# Fitting a two-helix minibinder to a Veillonella VRR-NUC domain protein

The site on this VRR-NUC domain-containing protein from Veillonella posed a problem of mixed chemistry. Its helices, strands and loops put nonpolar side chains close to acidic and basic ones, and a binder that covers such a surface has to compensate for the water it strips from charged groups.

Target sequence: MIEKDIERWLGIQLKKLGCIYMKFVSPGNDGVPDRIVVLPGGSVIFVELKDKKGVLMANQRIQVARLRKQGALVFVITGMVEAKLFVDDMERVIHELSSTRIPGNSHTTNH

Starting binder, 64 residues: MRRRRRRILKRFIEILLRQYDRLEGMLASVSPEEAEDEIREIEELLEQIKYLAEEIEEEKEEEQ

The two are predicted to dock like this:
């Protein structure tokens, strides 16, 4: 499974969950994470996808560290197994956000 | 809100811990030069996990 296949699959799954999934490019800041994910509710997550061998290059390490020090969430996802687990985790996060934003309790008793 | 946020933060920590486990497992199979880079990434991951764990603990203390 090559990185491009994982990236495509991941994007489809996250969009199904209601996320925005887009390429992140910052001219002059080589090594920034490849993708931005915006969850329902507005949380922003940076994602770096890696195939089989998950070693960050030096410039990637610098940019990831800068983002993490600012409090940004950066996840490095290596391989298809981790990508599937990540989608499951995001589904659970989004479910938690949804259940607190929609008061679906029994307050609507129509009788 | 704080209870929902703590659950979300715990989920993020779980993801980071899986990345930590992967990197730790790779240390025995990489060259010495690659090991230095992997150790730095592990240190940054642990910093991120610590920041999230501290945020959870602060929210719990504020509830008390």
């Amino acid at each position: 499974m090559i990185e491009k296949d994982i990236e495509r699959w991941l994007g489809i799954q996250l969009k199904k969950l209601g996320c925005i999934y887009m390429k992140f490019v910052s001219p002059g800041n080589d090594g920034v994470p490849d993708r931005i994910v915006v969850l329902p509710g507005g949380s922003v997550i940076f994602v770096e996808l890696k195939d089989k061998k998950g070693v960050l290059m030096a410039n990637q390490r610098i940019q990831v560290a800068r983002l993490r020090k600012q409090g940004a969430l950066v996840f490095v996802i290596t391989g298809m197994v981790e990508a599937k687990l990540f989608v499951d985790d995001m589904e659970r996060v989004i479910h938690e956000l949804s259940s607190t934003r929609i008061p679906g309790n029994s307050h609507t008793t129509n009788h | 809100m704080r209870r929902r946020r703590r659950r979300i933060l715990k989920r993020f920590i779980e993801i980071l811990l899986r990345q930590y486990d992967r990197l730790e497992g790779m240390l025995a199979s990489v060259s010495p030069e690659e090991a230095e880079d992997e150790i730095r990434e592990i240190e940054e991951l642990l910093e991120q996990i610590k920041y999230l764990a501290e945020e959870i603990e602060e929210e719990k203390e504020e509830e008390q």

Nothing was measured in a lab: every structure and outcome here is a computational prediction. Each step was compared with the baseline, the best design up to that point. The model could not place the starting binder reliably on the target, so its residues had no assignable contacts.

## 1. R11I

R11I replaced a charged side chain in binder helix 1, with no known partner, by a branched nonpolar one. The variant was a poorer predicted binder. Its placement stayed uncertain, leaving no contacts to explain the loss, and it was dropped.

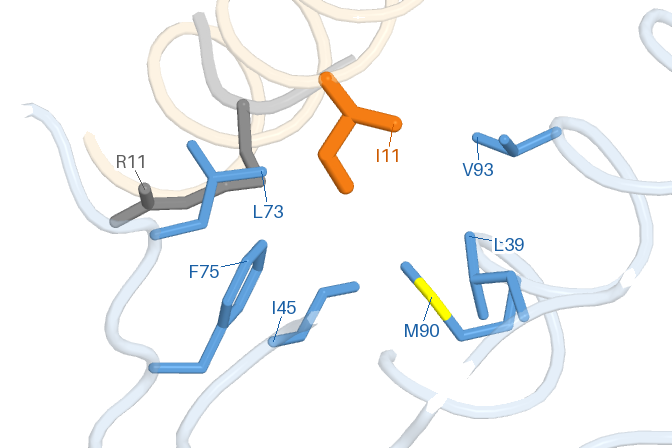
R11I near target L39, I45, L73, F75, M90 and V93, with the old binder laid onto the new pose, the old side chain in gray, the new in orange and target residues in blue. Throughout, dashed lines are the polar contacts of just the one model drawn; some don't hold up in repeat predictions, and the text doesn't count them.

## 2. Q48L

Q48L swapped an amide in binder helix 2, also without assigned contacts, for a hydrocarbon. The modelled interaction got weaker. No dependable binding mode emerged to show why, and Q48 stayed.

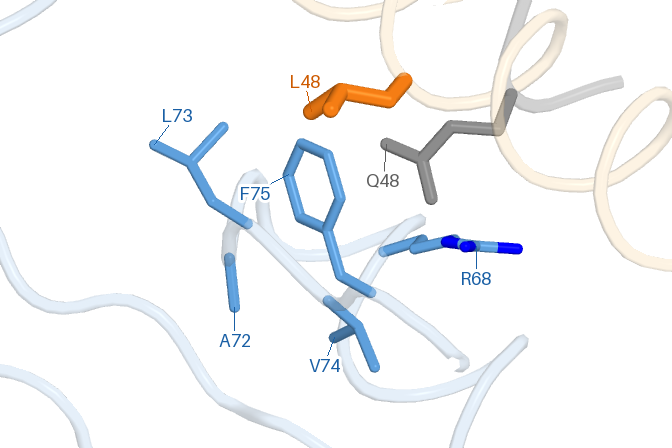
Q48L with target R68, A72, L73, V74 and F75.

## 3. R4Q and R11H

R4Q and R11H reduced the positive charge of helix 1, where neither arginine had a known partner. The pair was predicted to be damaging and was discarded. The binder still lacked a settled position, and the effects of the two substitutions could not be separated.

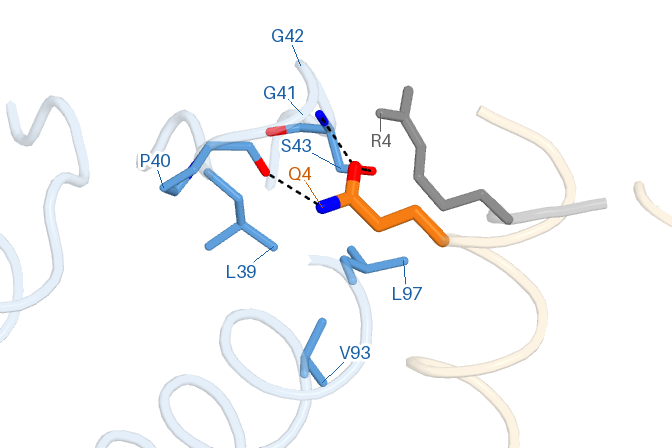
R4Q near target L39, S43, V93 and L97, with the old binder laid onto the new pose.

## 4. Q48M

Q48M put a flexible, nonpolar methionine in place of the same unplaced glutamine. By the model, this variant was less likely to bind. As with leucine, the structure was too uncertain to offer a reason, and the baseline stood.

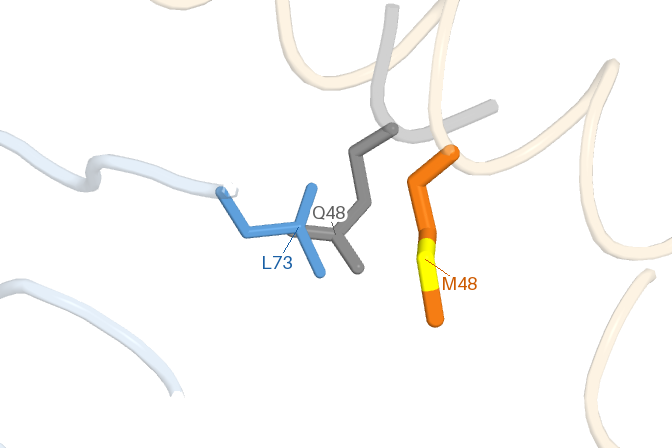
Q48M near target L73, with the old binder laid onto the new pose.

## 5. F12L

F12L exchanged an aromatic ring in helix 1, whose contacts were unknown, for a smaller aliphatic group. The result was a poorer predicted binder. L12 could not be located with confidence either, and the starting design remained the baseline.

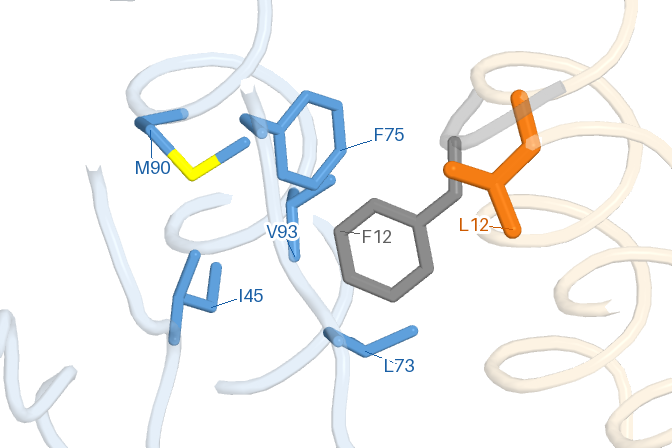
F12L with target I45, L73, F75, M90 and V93.

## 6. L23R

L23R put a long, positive side chain in helix 1 in place of a leucine with no defined contacts. The modelled interaction got stronger, and this design became the baseline.

The binder now had a credible pose, in which R23 formed a salt bridge with target E82. Leucine cannot pair with a carboxylate, so the new charge probably helped fix the helix in one position.

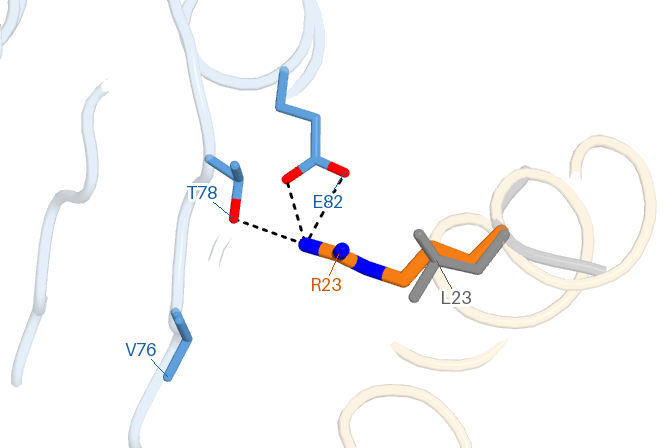
L23R near target V76, T78 and E82, with the old binder laid onto the new pose.

## 7. Y51Q

Y51Q removed a helix 2 ring that rested against target R68 and K69. It was predicted to be tolerated, with no clear change. Q51 only grazed R68, which suggested that the ring's contacts had added little. The baseline kept Y51.

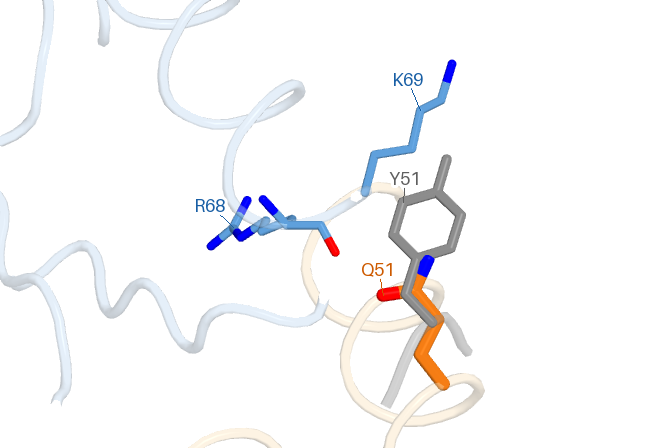
Y51Q with target R68 and K69.

## 8. R4Q and Y51Q

R4Q was combined with Y51Q. Binder R4 had sat near the like charge of target R101, and Y51 against R68 and K69. The modelled interaction was essentially unchanged, so neither substitution was kept.

Q4 lay against target L97 and R101, and Q51 again just brushed R68. Binder R11, however, came close to target R92, so one repulsion may have been traded for another.

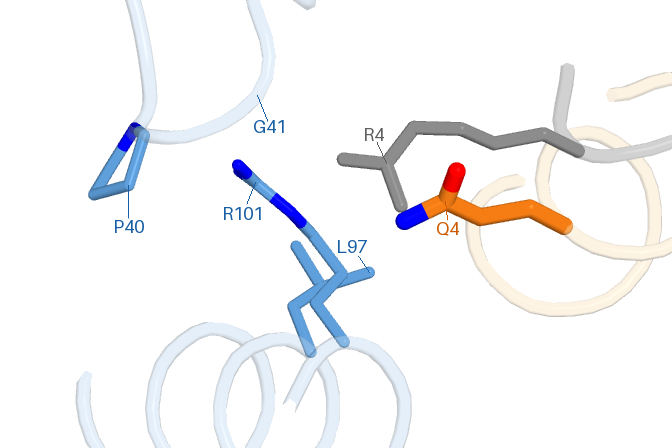
R4Q with target P40, G41, L97 and R101.

## 9. F12L

F12L was now made in the design carrying R23, where F12 touched target L39, I45, L73 and F75. This variant was a better predicted binder and became the baseline.

L12 kept only L73 and F75, while binder L16 gained contact with L73. The smaller side chain may have let the helix settle more comfortably on this nonpolar patch. Since the same substitution hurt in step 5, its benefit apparently depended on R23 being in place.

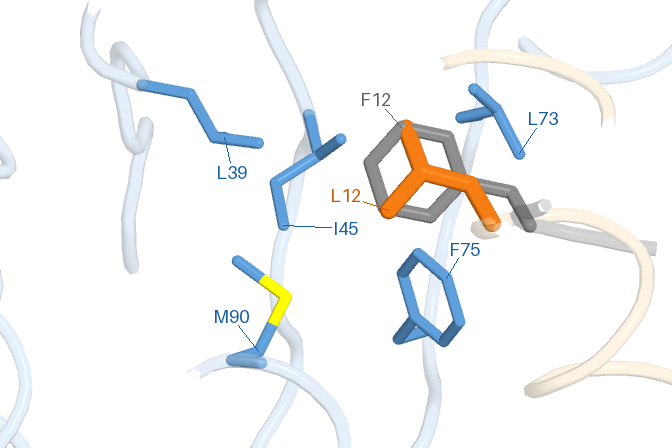
F12L with target L39, I45, L73, F75 and M90.

## 10. Q48L and Y51Q

Q48L and Y51Q were made together in helix 2. Q48 had lain against target R68 and hydrogen-bonded to it and to the V74 backbone, while Y51 now touched G71. The modelled interaction got much stronger, and both substitutions entered the baseline.

L48 nestled against R68 and G71, and Q51 hydrogen-bonded to the K69 backbone. Further along the helix, binder E34 met target V55, and binder D37 gained a hydrogen bond to the L56 backbone and a salt bridge with R61. Binder R40 lost its like-charge encounter with R61, although binder Q19 also gave up a hydrogen bond to the V76 backbone.

Helix 2 seemed to have found a better seating overall. The credit belonged to the pair: on earlier baselines, Q48L alone had hurt and Y51Q alone had been neutral.

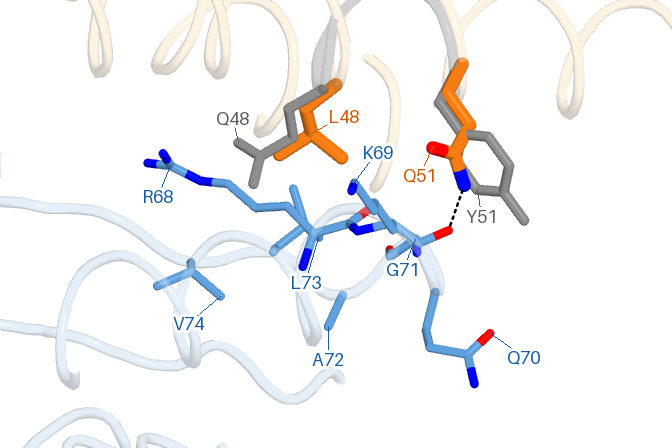
Q48L and Y51Q with target R68, K69, G71, L73 and V74.

## 11. E41Q

E41Q kept the shape of a helix 2 glutamate but removed its charge. E41 had formed salt bridges with target R61 and R68 and touched V76. The variant was far less likely to bind, by the model, and was dropped.

Q41 only skimmed L56, R68 and V76. Binder E34 lost V55, D37 lost its hydrogen bond to L56, and R40 again faced the like charge of R61. New contacts from binder L45 to R68 and L48 to A72 did not compensate. With size nearly constant, the negative charge was probably what mattered.

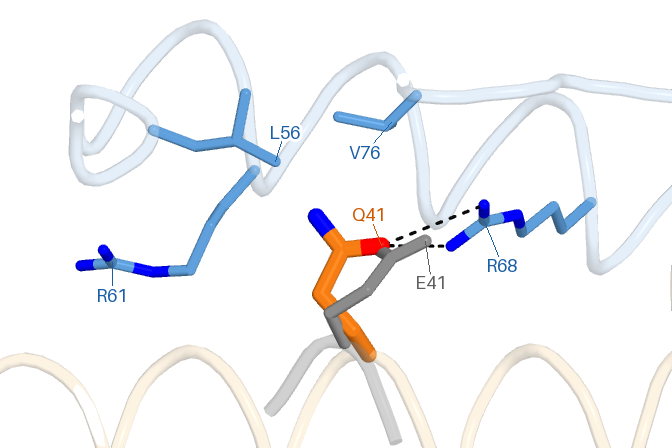
E41Q with target L56, R61, R68 and V76.

## 12. L12V and E41W

L12V shortened the side chain touching target L73 and F75, while E41W put a bulky ring in place of the acid paired with R61 and R68. The combination was predicted to be severely damaging and was not kept.

The model could no longer place the binder reliably. Losing the charge at 41 was a plausible cause, given step 11, but the valine's share was unknown.

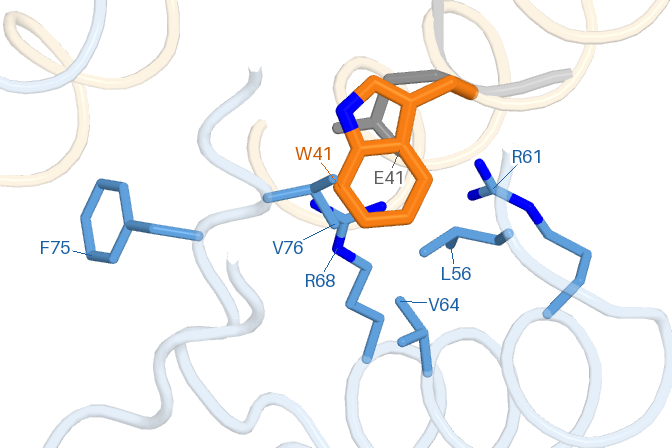
E41W near target L56, R61, V64, R68 and V76, with the variant laid onto the earlier design's pose.

## 13. I15F and E34Y

I15F and E34Y added an aromatic ring to each helix. I15 had fitted against target F75, F86 and D89, and E34 against V55. This was a much poorer predicted binder, and the baseline stood.

No trustworthy pose remained. Phenylalanine may have crowded the space that isoleucine filled, but neither substitution was tested alone.

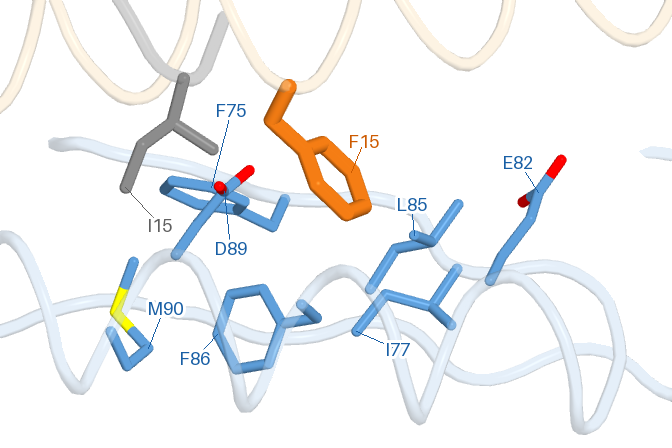
I15F with target F75, I77, L85, F86, D89 and M90.

## 14. R11I

R11I was made on the current baseline, where R11 lay along target V93 and E96 and formed a salt bridge with E96. The modelled interaction got much weaker, so R11 was retained.

I11 touched D89, R92 and V93. Binder R4 and I8 reached E96, and binder E14 paired with R92, but L16 lost L73, and E41 and E44 lost their salt bridges to R61. Arginine likely suited this spot because its stem could cover valine while its tip paired with glutamate. Its removal appeared to disturb both helices.

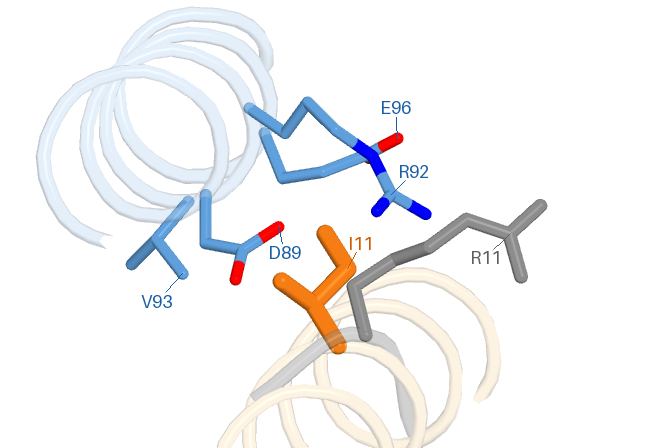
R11I near target D89, R92, V93 and E96, with the old binder laid onto the new pose.

## 15. R11I and L45I

R11I again replaced the partner of target V93 and E96, this time with L45I, at a helix 2 leucine that only brushed R68. By the model, the variant was much less likely to bind, and it was discarded.

The binder shifted. I11 met D89, R92 and V93, while I45 held no lasting contact. Binder R23 lost its salt bridge with E82, L16 and D37 left L73 and V55 respectively, and binder E14 approached the like charge of D89. R11I alone had caused a large loss, so little could be inferred about L45I.

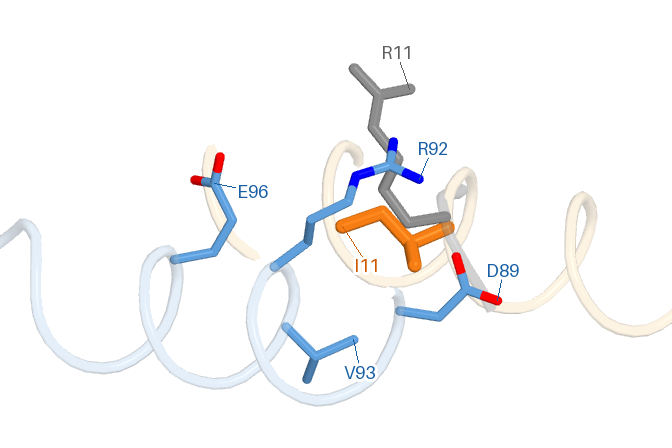
R11I beside target D89, R92, V93 and E96, with the old binder laid onto the new pose.

## 16. E44N

E44N made a helix 2 side chain shorter and neutral. E44 had touched target R61 and A65 and formed salt bridges with R61 and R68. The substitution was predicted to be highly damaging and was dropped.

The binder lost its well-defined position. Asparagine probably lacked the charge, and perhaps the reach, to engage those arginines.

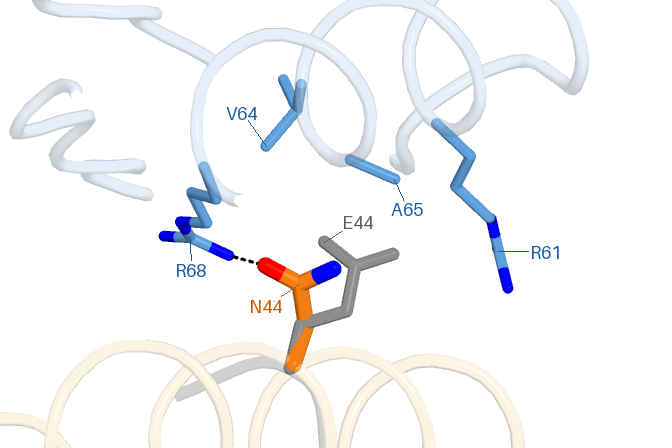
E44N with target R61, V64, A65 and R68.

## 17. E43A and E44N

E43A, at a residue with no persistent target contact, accompanied E44N, at the acid paired with R61 and R68. The pair gave a far poorer predicted binder and was not kept.

Placement was again uncertain. E44N alone had done the same, so E43A offered no rescue, and its own effect remained unknown.

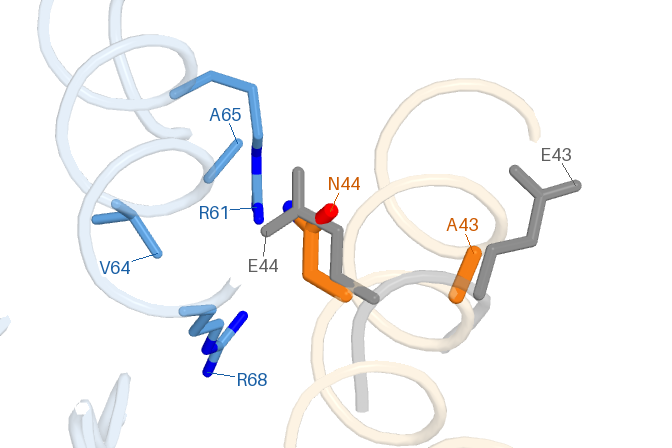
E44N and E43A near target R61, V64, A65 and R68, with the variant laid onto the earlier design's pose.

## The final design and what the target wants

The best design came from step 10 and carried F12L, L23R, Q48L and Y51Q. It was a far better predicted binder than the start, with a confidently modelled interface.

Final sequence: MRRRRRRILKRLIEILLRQYDRREGMLASVSPEEAEDEIREIEELLELIKQLAEEIEEEKEEEQ

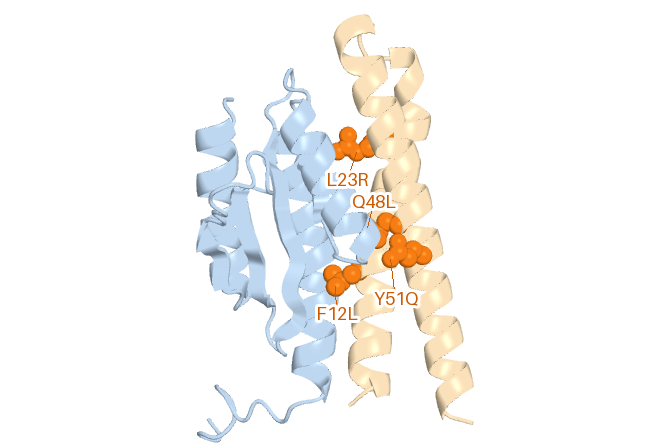
The whole final complex, with the target in pale blue, the binder in pale orange and side chains that differ from the start as orange spheres.

The predictions favored a nonpolar center flanked by complementary charges. In helix 1, binder L9, L12, I15 and L16 covered the patch formed by target L73, F75 and F86. Positive side chains met the surrounding acids: binder R11 paired with E96, R18 with D89, and R22 and R23 with E82. R23 also hydrogen-bonded to T78 and the V76 backbone. Of these arginines, only those at 11 and 23 were tested.

In helix 2, the predictions favored glutamates at 41 and 44 facing target R61 and R68, supported by D37. Leucine at 48 and glutamine at 51 were favored as a pair, against R68, G71 and the K69 backbone.

The clearest changes to avoid, by the model, were neutralizing E41 or E44 and replacing R11 with isoleucine. Aromatic bulk was also disfavored at 12 once R23 was present, and in the combined change at 15 and 34. Substitutions at 12 and 48 fared differently once the rest of the binder changed, so these preferences applied to the final pose and may not carry over to another.